# Nanobody variants against a lipoyl-binding domain-containing protein

The target is a lipoyl-binding domain-containing protein: MTHLKKKDGLWILHNDKDFCMGLTKEMQDELGEVSFVSFPKIGQTIKAGEPFLEVEAEKAVSEFKSPVTGVVSSINEKAEKDPAALNTEDELDAWLLSFRQVDVEEFETL

Starting nanobody, numbered sequentially along the chain: EVQLLESGGGEVQPGGSLRLSCAASGFTVSEKSMSWYRQAPGKQREWVSIIAFPGTTIYAESVKGRFTISRDNAKNTLYLQMSSLRAEDTAVYYCARFKGRSSDDTDNDFFYWGQGTLVTVKP

Predicted complex (target, then binder):
């Protein structure tokens, strides 16, 4: 009964059409202290495989490609203003954004 | 020992309101990511709302603008305020606490769960 998956340094919590994504602890450790995140805009459509977010941090800069096609529903506005909020003990606290209108079959092939 | 006990479910007319409570023990509610899930008859359990440290909230699209997740740290209790209820909101609602880390084993339960509380919205 789990709806949580990991791909390319992201954890993904999903319903039928709603996804929430964030940084895994492993990715946080690889990055070090986060200093900047380039968030997409709420309402933006992102296609699977499309770069959608970049994280700049102490040890690395990482570009993330979307695992699914969806419309940006929410972003972590706290992390936009204070990127070090993505350095967390609990992985869910390092959430980045959510999508709506996601094709769940596309996700299930990951 | 982590324990979660939901209450506040019941029967309500369309357009009505309910507040669900989740009394937590074995940990401090404000220090962990907490969430509400629901399971309607014949459907998979789905996340409804998440409150992540330090207090940011996330909602599934179907409840956005109608439901509000919150907590009372003095009572160590998580809440879900539901308004503008619809027949499709009928479900057993579960309080959940994330265990802190995902794993590569995707079939493992990553949450502590309560027993659930039934919400019925009459047609």
């Amino acid at each position: 009964m789990t709806h949580l998956k990991k791909k390319d340094g992201l954890w993904i919590l999903h319903n039928d059409k709603d996804f929430c994504m964030g940084l895994t602890k492993e990715m946080q450790d690889e990055l070090g202290e986060v200093s900047f995140v380039s968030f997409p805009k709420i309402g933006q459509t992102i296609k699977a495989g499309e770069p959608f977010l970049e994280v700049e941090a102490e040890k690395a800069v990482s570009e993330f490609k979307s695992p699914v096609t969806g419309v940006v529903s929410s972003i972590n506005e706290k992390a936009e203003k204070d990127p070090a909020a993505l350095n967390t003990e609990d992985e869910l606290d390092a959430w980045l954004l959510s999508f709506r209108q996601v094709d769940v079959e596309e996700f299930e092939t990951l | 020992e982590v324990q979660l006990l939901e209450s506040g479910g019941g029967e309500v007319q369309p357009g009505g309101s309910l507040r669900l409570s989740c009394a937590a023990s074995g940990f401090t509610v404000s220090e962990k990511s907490m969430s509400w899930y629901r399971q309607a008859p014949g459907k998979q359990r789905e996340w409804v709302s998440i409150i992540a440290f330090p207090g940011t909230t996330i909602y599934a699209e179907s409840v956005k603008g109608r439901f509000t997740i919150s907590r009372d740290n003095a009572k160590n209790t998580l809440y879900l305020q539901m308004s503008s209820l619809r027949a499709e909101d009928t479900a057993v609602y579960y309080c959940a606490r994330f265990k802190g880390r995902s794993s590569d084993d995707t079939d493992n339960d990553f949450f502590y769960w309560g027993q659930g509380t039934l919400v019925t919205v009459k047609p």

All structures and binding outcomes here come from computation, not experiment.

## Phe53 to Thr, Arg101 to Ile and Phe110 to Trp

Swapping Phe53 to Thr, Arg101 to Ile and Phe110 to Trp is predicted to be strongly favorable for binding. In CDR2, Thr53 keeps the backbone hydrogen bond to target Asp93 and adds one from its hydroxyl, a good partner for a carboxylate. In CDR3, Ile101 lies against target Lys6, Trp11 and Glu91, whereas the arginine lay against Lys25. Trp110 still covers target Leu4 and also reaches Lys5.

The swaps arrive together, so none can take the credit alone. This variant becomes the parent sequence, the best so far and the basis for comparison.

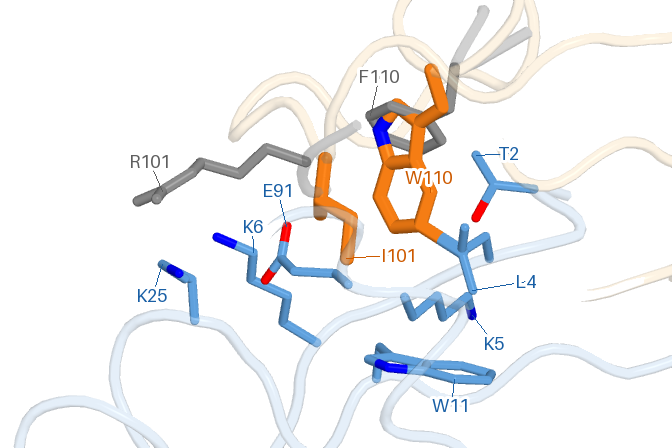
Arg101 to Ile and Phe110 to Trp, with old side chains gray, new ones orange, and target residues including Leu4, Lys6, Trp11 and Glu91 blue. Here and below, any dashes link polar atoms that lie close in one sampled model; the text goes by what most predictions agree on, which may be fewer bonds.

## Phe98 to His

Looking at Phe98 to His, the predicted binding verdict is unfavorable. Either ring at this CDR3 position touches target Glu91 and Leu92, but histidine is smaller and more polar, probably a poorer match for leucine. Nearby, binder Ile101 leaves target Lys6 and Trp11 for Lys25. Phe98 stays.

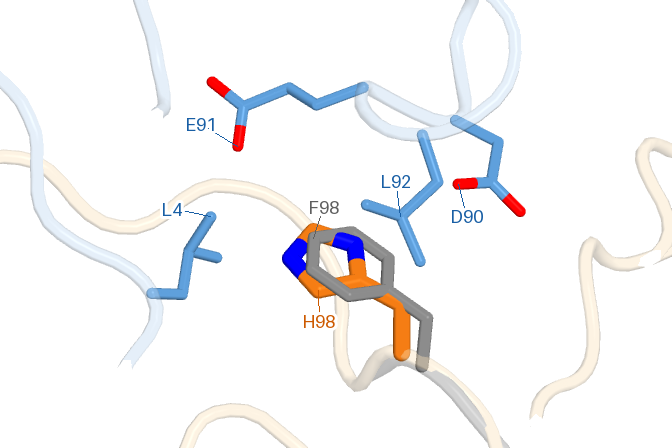
Phe98 to His beside target Leu4, Asp90, Glu91 and Leu92.

## Ile101 to Trp

The computed outcome for Ile101 to Trp, compared with the parent sequence, is a gain. Tryptophan keeps the contacts with target Lys6, Trp11 and Glu91, extends to Leu4 and Lys5, and hydrogen-bonds to Glu91. The indole seems suited to this mixed patch: its broad face can cover nonpolar groups, including lysine's hydrocarbon stem, while its NH can donate to a carboxylate. Trp101 is carried forward.

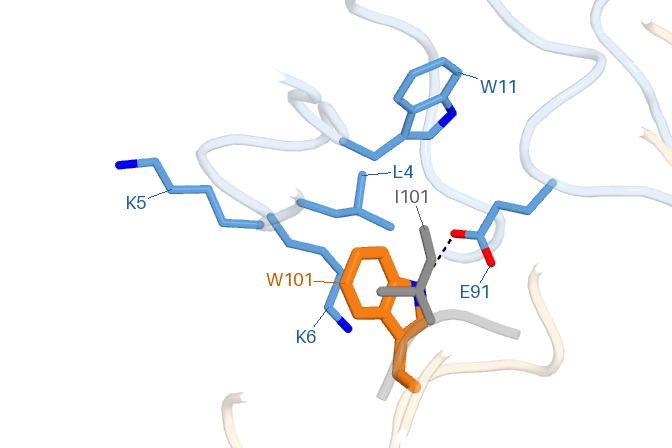
Ile101 to Trp with target Leu4, Lys5, Lys6, Trp11 and Glu91.

## Thr53 to Val, Trp110 to Phe and Phe111 to Leu

Carrying Thr53 to Val, Trp110 to Phe and Phe111 to Leu, the modelled complex appears far less stable than that of the parent sequence. Valine has threonine's shape without its hydroxyl, and position 53 loses its hydrogen bonds to target Asp93, though its backbone now bonds to Asp90. In CDR3, Phe110 only grazes target Leu4, and Leu111 makes no lasting contact. The whole binder also shifts, making the blame hard to divide. None of these swaps is kept.

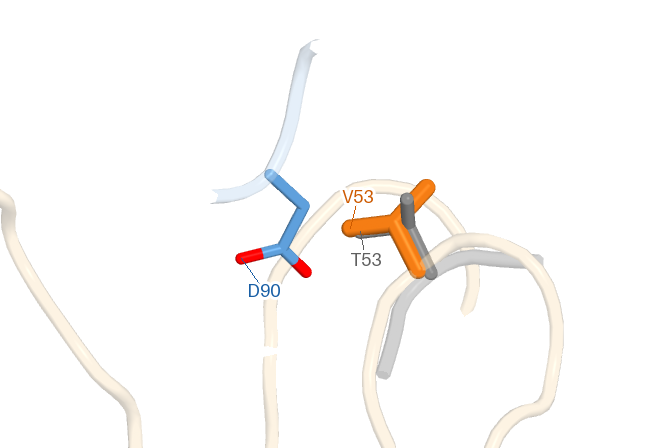
Thr53 to Val near target Asp90, with the old binder overlaid on the new pose.

## Ile58 to Phe

The binder is altered by Ile58 to Phe, and its predicted grip loosens sharply. This CDR2 position touches target Cys20 and Trp95 either way, so the direct contacts don't explain the drop. Elsewhere, framework Trp47 loses target His14 and Cys20, and binder Glu61 loses its hydrogen bond to target Ser73. The bulkier ring may disturb the neighbouring fit. Ile58 stays.

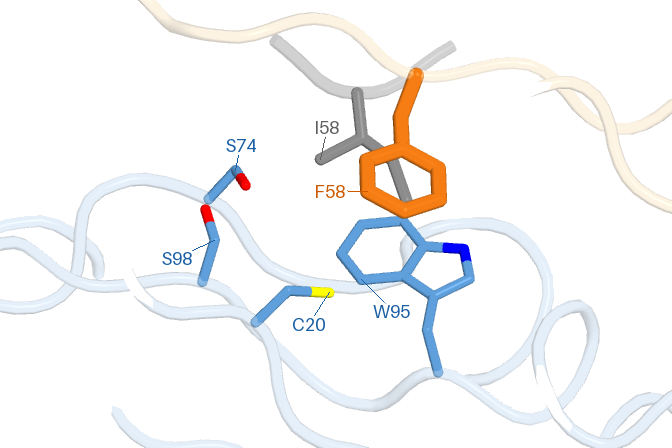
Ile58 to Phe among target Cys20, Ser74, Trp95 and Ser98.

## Ala52 to Pro

Ala52 to Pro is computed to be unfavorable against this target. The CDR2 alanine only brushes target Asp93, while proline reaches Trp95. However, binder Glu46 and Trp47 lose contact with target Asn15 and Cys20 respectively, and binder Glu61 sits close to the similarly charged target Asp18. Proline's rigid backbone may cost more than its new contact earns, and the swap is dropped.

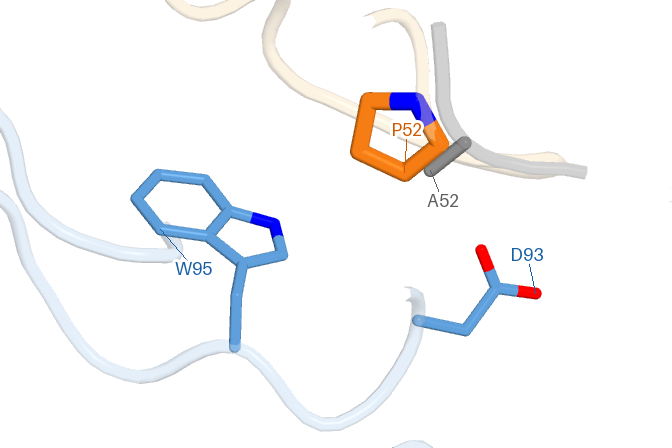
Ala52 to Pro beside target Asp93 and Trp95.

## Thr53 to Val, Ile58 to Glu and Trp101 to Pro

For Thr53 to Val, Ile58 to Glu and Trp101 to Pro, the predicted verdict is strongly unfavorable. The binder cannot be placed reliably, so there are no new contacts to read. Judging from the old ones, the swaps remove the hydroxyl serving target Asp93, put a charge beside nonpolar Cys20 and Trp95, and take the indole off the patch around Trp11. Any of these could hurt. The parent sequence stands.

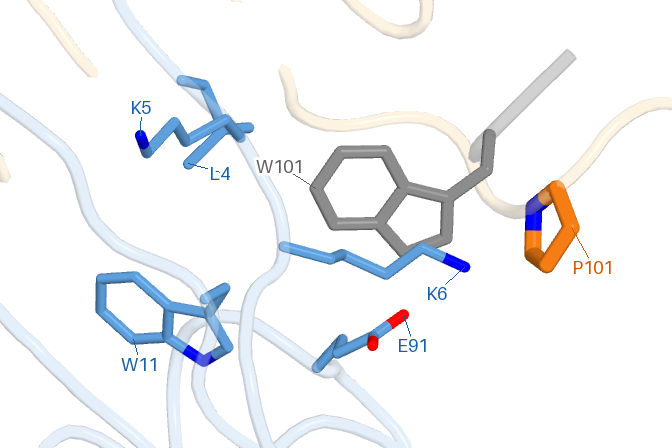
Trp101 to Pro, with the variant overlaid on the earlier pose, near target Leu4, Lys5, Lys6, Trp11 and Glu91.

## Phe98 to Val

Against the parent sequence, the expected binding outcome for Phe98 to Val is a large loss. Phenylalanine spans target Leu4, on a strand, and Glu91 and Leu92, on a helix. Valine reaches only Leu92, and the binder settles differently. Together with the milder histidine result, this suggests that the position needs a ring's reach as well as hydrophobicity. Phe98 is retained.

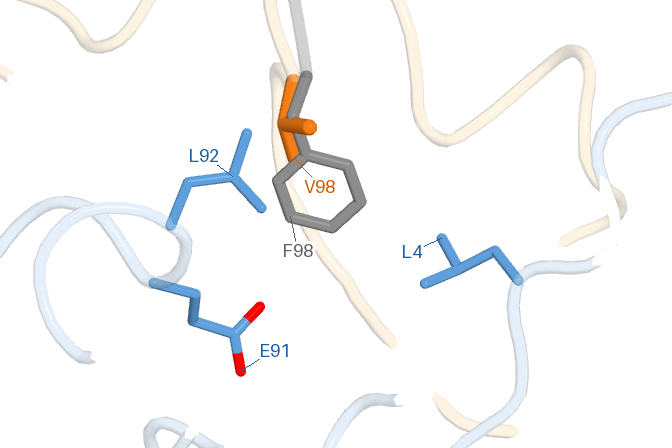
Phe98 to Val with target Leu4, Glu91 and Leu92.

## Ala52 to Phe and Thr106 to Asp

With Ala52 to Phe and Thr106 to Asp, the complex is predicted to be more stable. Where alanine hardly met the target, Phe52 rests against target Leu92 and Trp95, natural partners for an aromatic ring. In CDR3, Thr106 only skimmed target Thr2, and Asp106 has no consistent partner. Phe52 is thus the likelier contributor, although neither swap is tested alone. Both enter the parent sequence.

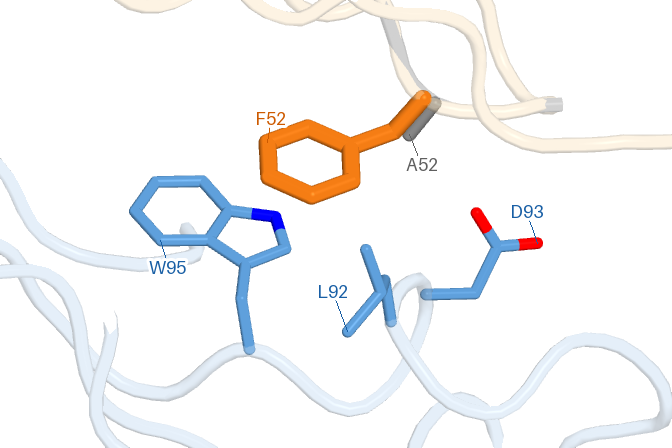
Ala52 to Phe beside target Leu92, Asp93 and Trp95.

## Ile58 to Ala and Trp101 to Arg

The binder takes Ile58 to Ala and Trp101 to Arg, and its modelled hold weakens. Ala58 still touches target Trp95 but falls short of Cys20. Arg101 leaves the tryptophan's patch to lie against target Lys25 and form a salt bridge with Glu26. That charge pair apparently cannot repay the packing lost across the two sites. Neither swap is kept.

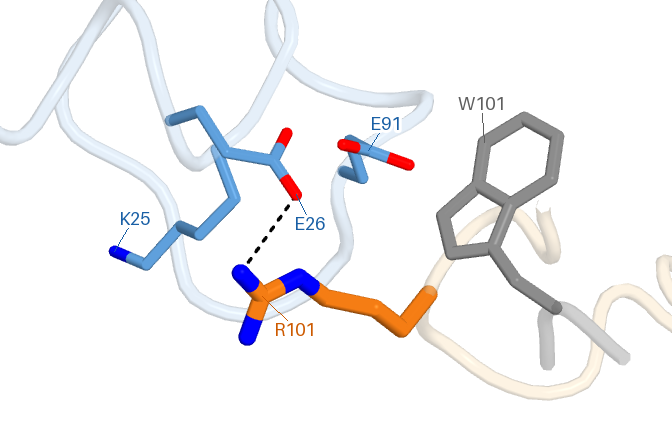
Trp101 to Arg near target Lys25, Glu26 and Glu91, with the old binder overlaid on the new pose.

## Phe52 to Leu, Pro54 to Glu and Phe98 to Gly

Together, Phe52 to Leu, Pro54 to Glu and Phe98 to Gly are predicted to be highly unfavorable. Leu52 preserves the contacts with target Leu92 and Trp95. Glu54, however, trades proline's contact with target Lys78 for a place near Asp93, where the negative charges should repel. Gly98 has no side chain to replace the ring. The binder moves, and its Trp101 loses target Leu4, Lys5 and Lys6. The individual costs can't be separated, and the variant is set aside.

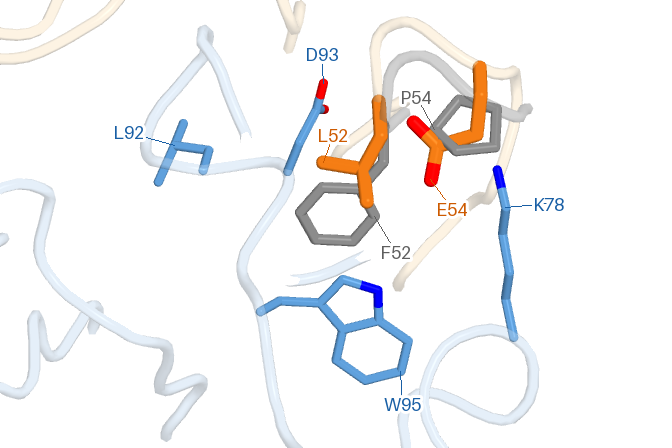
Phe52 to Leu and Pro54 to Glu with target Lys78, Leu92, Asp93 and Trp95.

## Trp101 to Pro

Looking at Trp101 to Pro alone, the computed verdict is strongly unfavorable. The packing across target Leu4, Lys5, Lys6 and Trp11 disappears, as does the hydrogen bond to Glu91. Proline offers no stable contact in return and may also constrain CDR3. Trp101 stays.

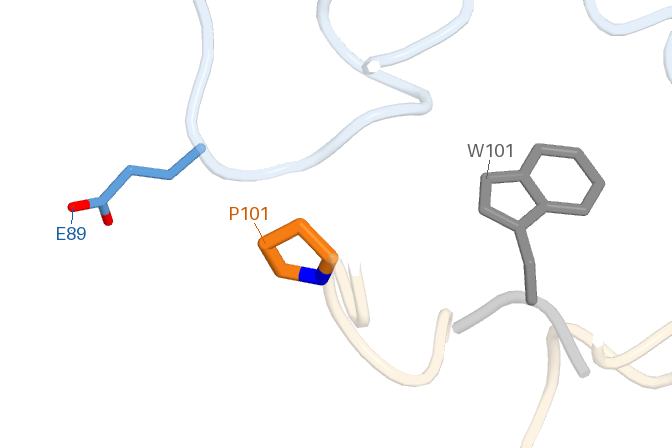
Trp101 to Pro near target Glu89, with the old binder overlaid on the new pose.

## Asn108 to Ser and Phe111 to Leu

The predicted outcome for Asn108 to Ser and Phe111 to Leu, relative to the parent sequence, is a loss. Asn108 only grazed target Met1, whereas Phe111 lay against Thr2 and Leu4. Neither replacement keeps hold of the target. Losing the ring is the more plausible cause, though the pairing leaves that unproven. Both swaps are dropped.

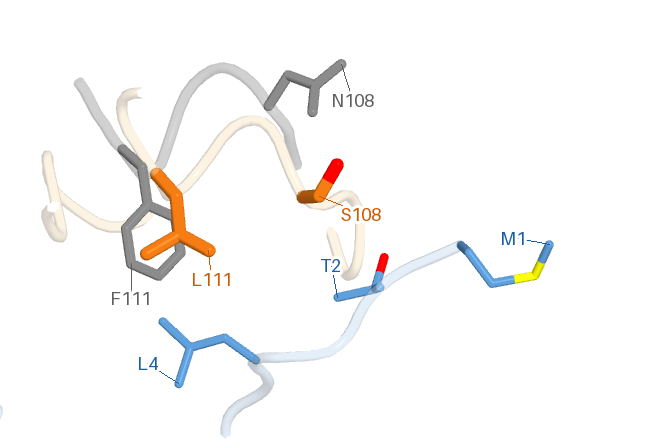
Phe111 to Leu and Asn108 to Ser beside target Met1, Thr2 and Leu4.

## Asp107 to Asn

Carrying Asp107 to Asn, the modelled complex appears about as stable as before. The CDR3 aspartate hydrogen-bonds to the backbone and side chain of target Thr2, while asparagine makes no persistent contact. Bonds so near a chain end may be worth little, since termini tend to be mobile and exposed to water. The parent sequence keeps Asp107.

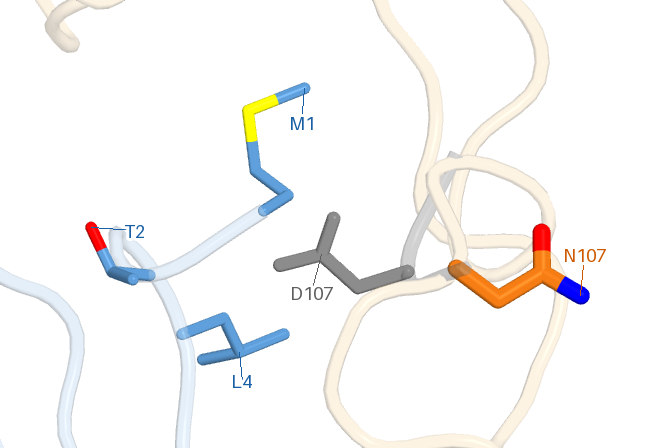
Asp107 to Asn near target Met1, Thr2 and Leu4.

## Ser33 to Pro

The binder is altered by Ser33 to Pro, and its expected grip stays much as it was. This CDR1 position exchanges hydrogen bonds to target Asp90 for packing against Asp90, Leu92 and Asp93. Binder Lys32 gains a salt bridge to target Asp90, while binder Thr53 and Phe98 lose some packing. The changes seem to cancel, and Ser33 remains.

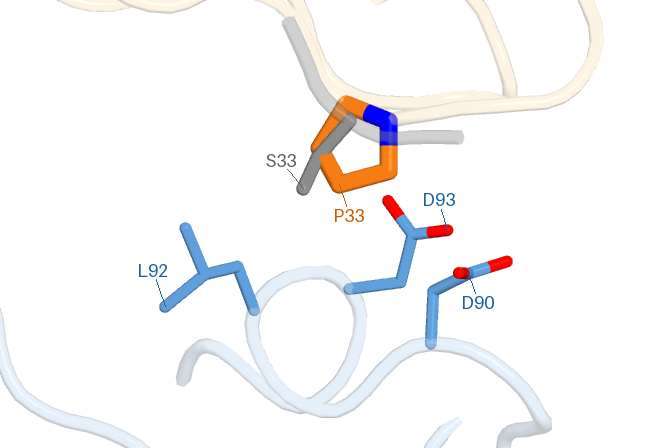
Ser33 to Pro with target Asp90, Leu92 and Asp93.

## Ser33 to His and Trp101 to Tyr

Ser33 to His with Trp101 to Tyr is computed to be very unfavorable. His33 keeps the backbone hydrogen bond to target Asp90 and touches Leu92, but lacks serine's side-chain bond. Tyr101 retains target Leu4, Lys6 and Glu91, yet misses Lys5, Trp11 and the hydrogen bond to Glu91. Tyrosine may be an incomplete substitute for tryptophan, though His33 could share the blame. Neither is kept.

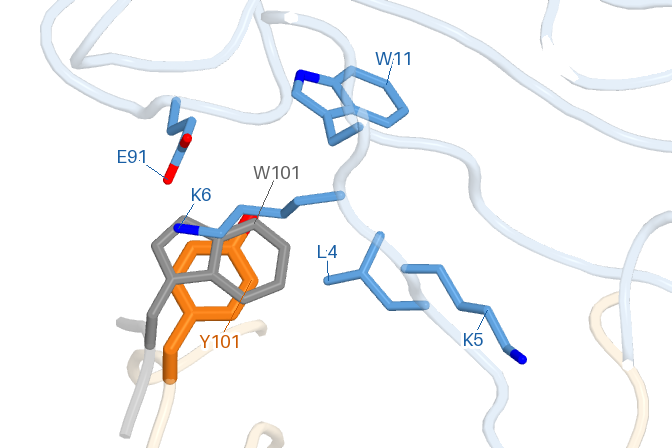
Trp101 to Tyr among target Leu4, Lys5, Lys6, Trp11 and Glu91.

## What this target wants from a binder

The best design combines Ala52 to Phe, Phe53 to Thr, Arg101 to Trp, Thr106 to Asp and Phe110 to Trp. Its predicted binding is far better than the start's, and its interface is modelled with confidence.

Final sequence: EVQLLESGGGEVQPGGSLRLSCAASGFTVSEKSMSWYRQAPGKQREWVSIIFTPGTTIYAESVKGRFTISRDNAKNTLYLQMSSLRAEDTAVYYCARFKGWSSDDDDNDWFYWGQGTLVTVKP

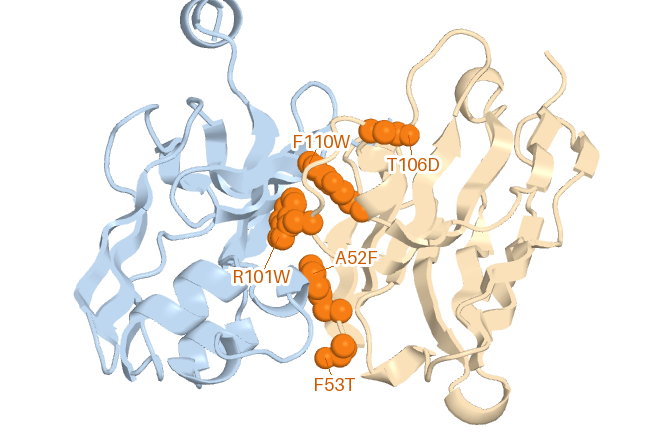
The final complex, with the target pale blue, the binder pale orange and side chains that differ from the start as orange spheres.

The predictions favor an aromatic CDR3. The clearest cases are Trp101, which covers target Leu4 through Lys6 and Trp11 while bonding to Glu91, and Phe98, which spans target Leu4 and Leu92. Trp110 and Phe111 also seem useful against target Leu4, though that evidence comes from combined swaps.

In CDR2, they favor isoleucine at 58 against target Cys20 and Trp95. Combined swaps point to phenylalanine at 52 for target Leu92 and Trp95, and a small hydroxyl-bearing residue at 53 for Asp93. Framework Trp47, never varied, rests along target Leu13 through Asn15. The binder tolerates proline at 33 and asparagine at 107.

The predictions argue against proline at 52 or 101, a smaller or more polar residue at 98, and phenylalanine at 58. Less directly, they also discourage acidic residues at 54 and 58.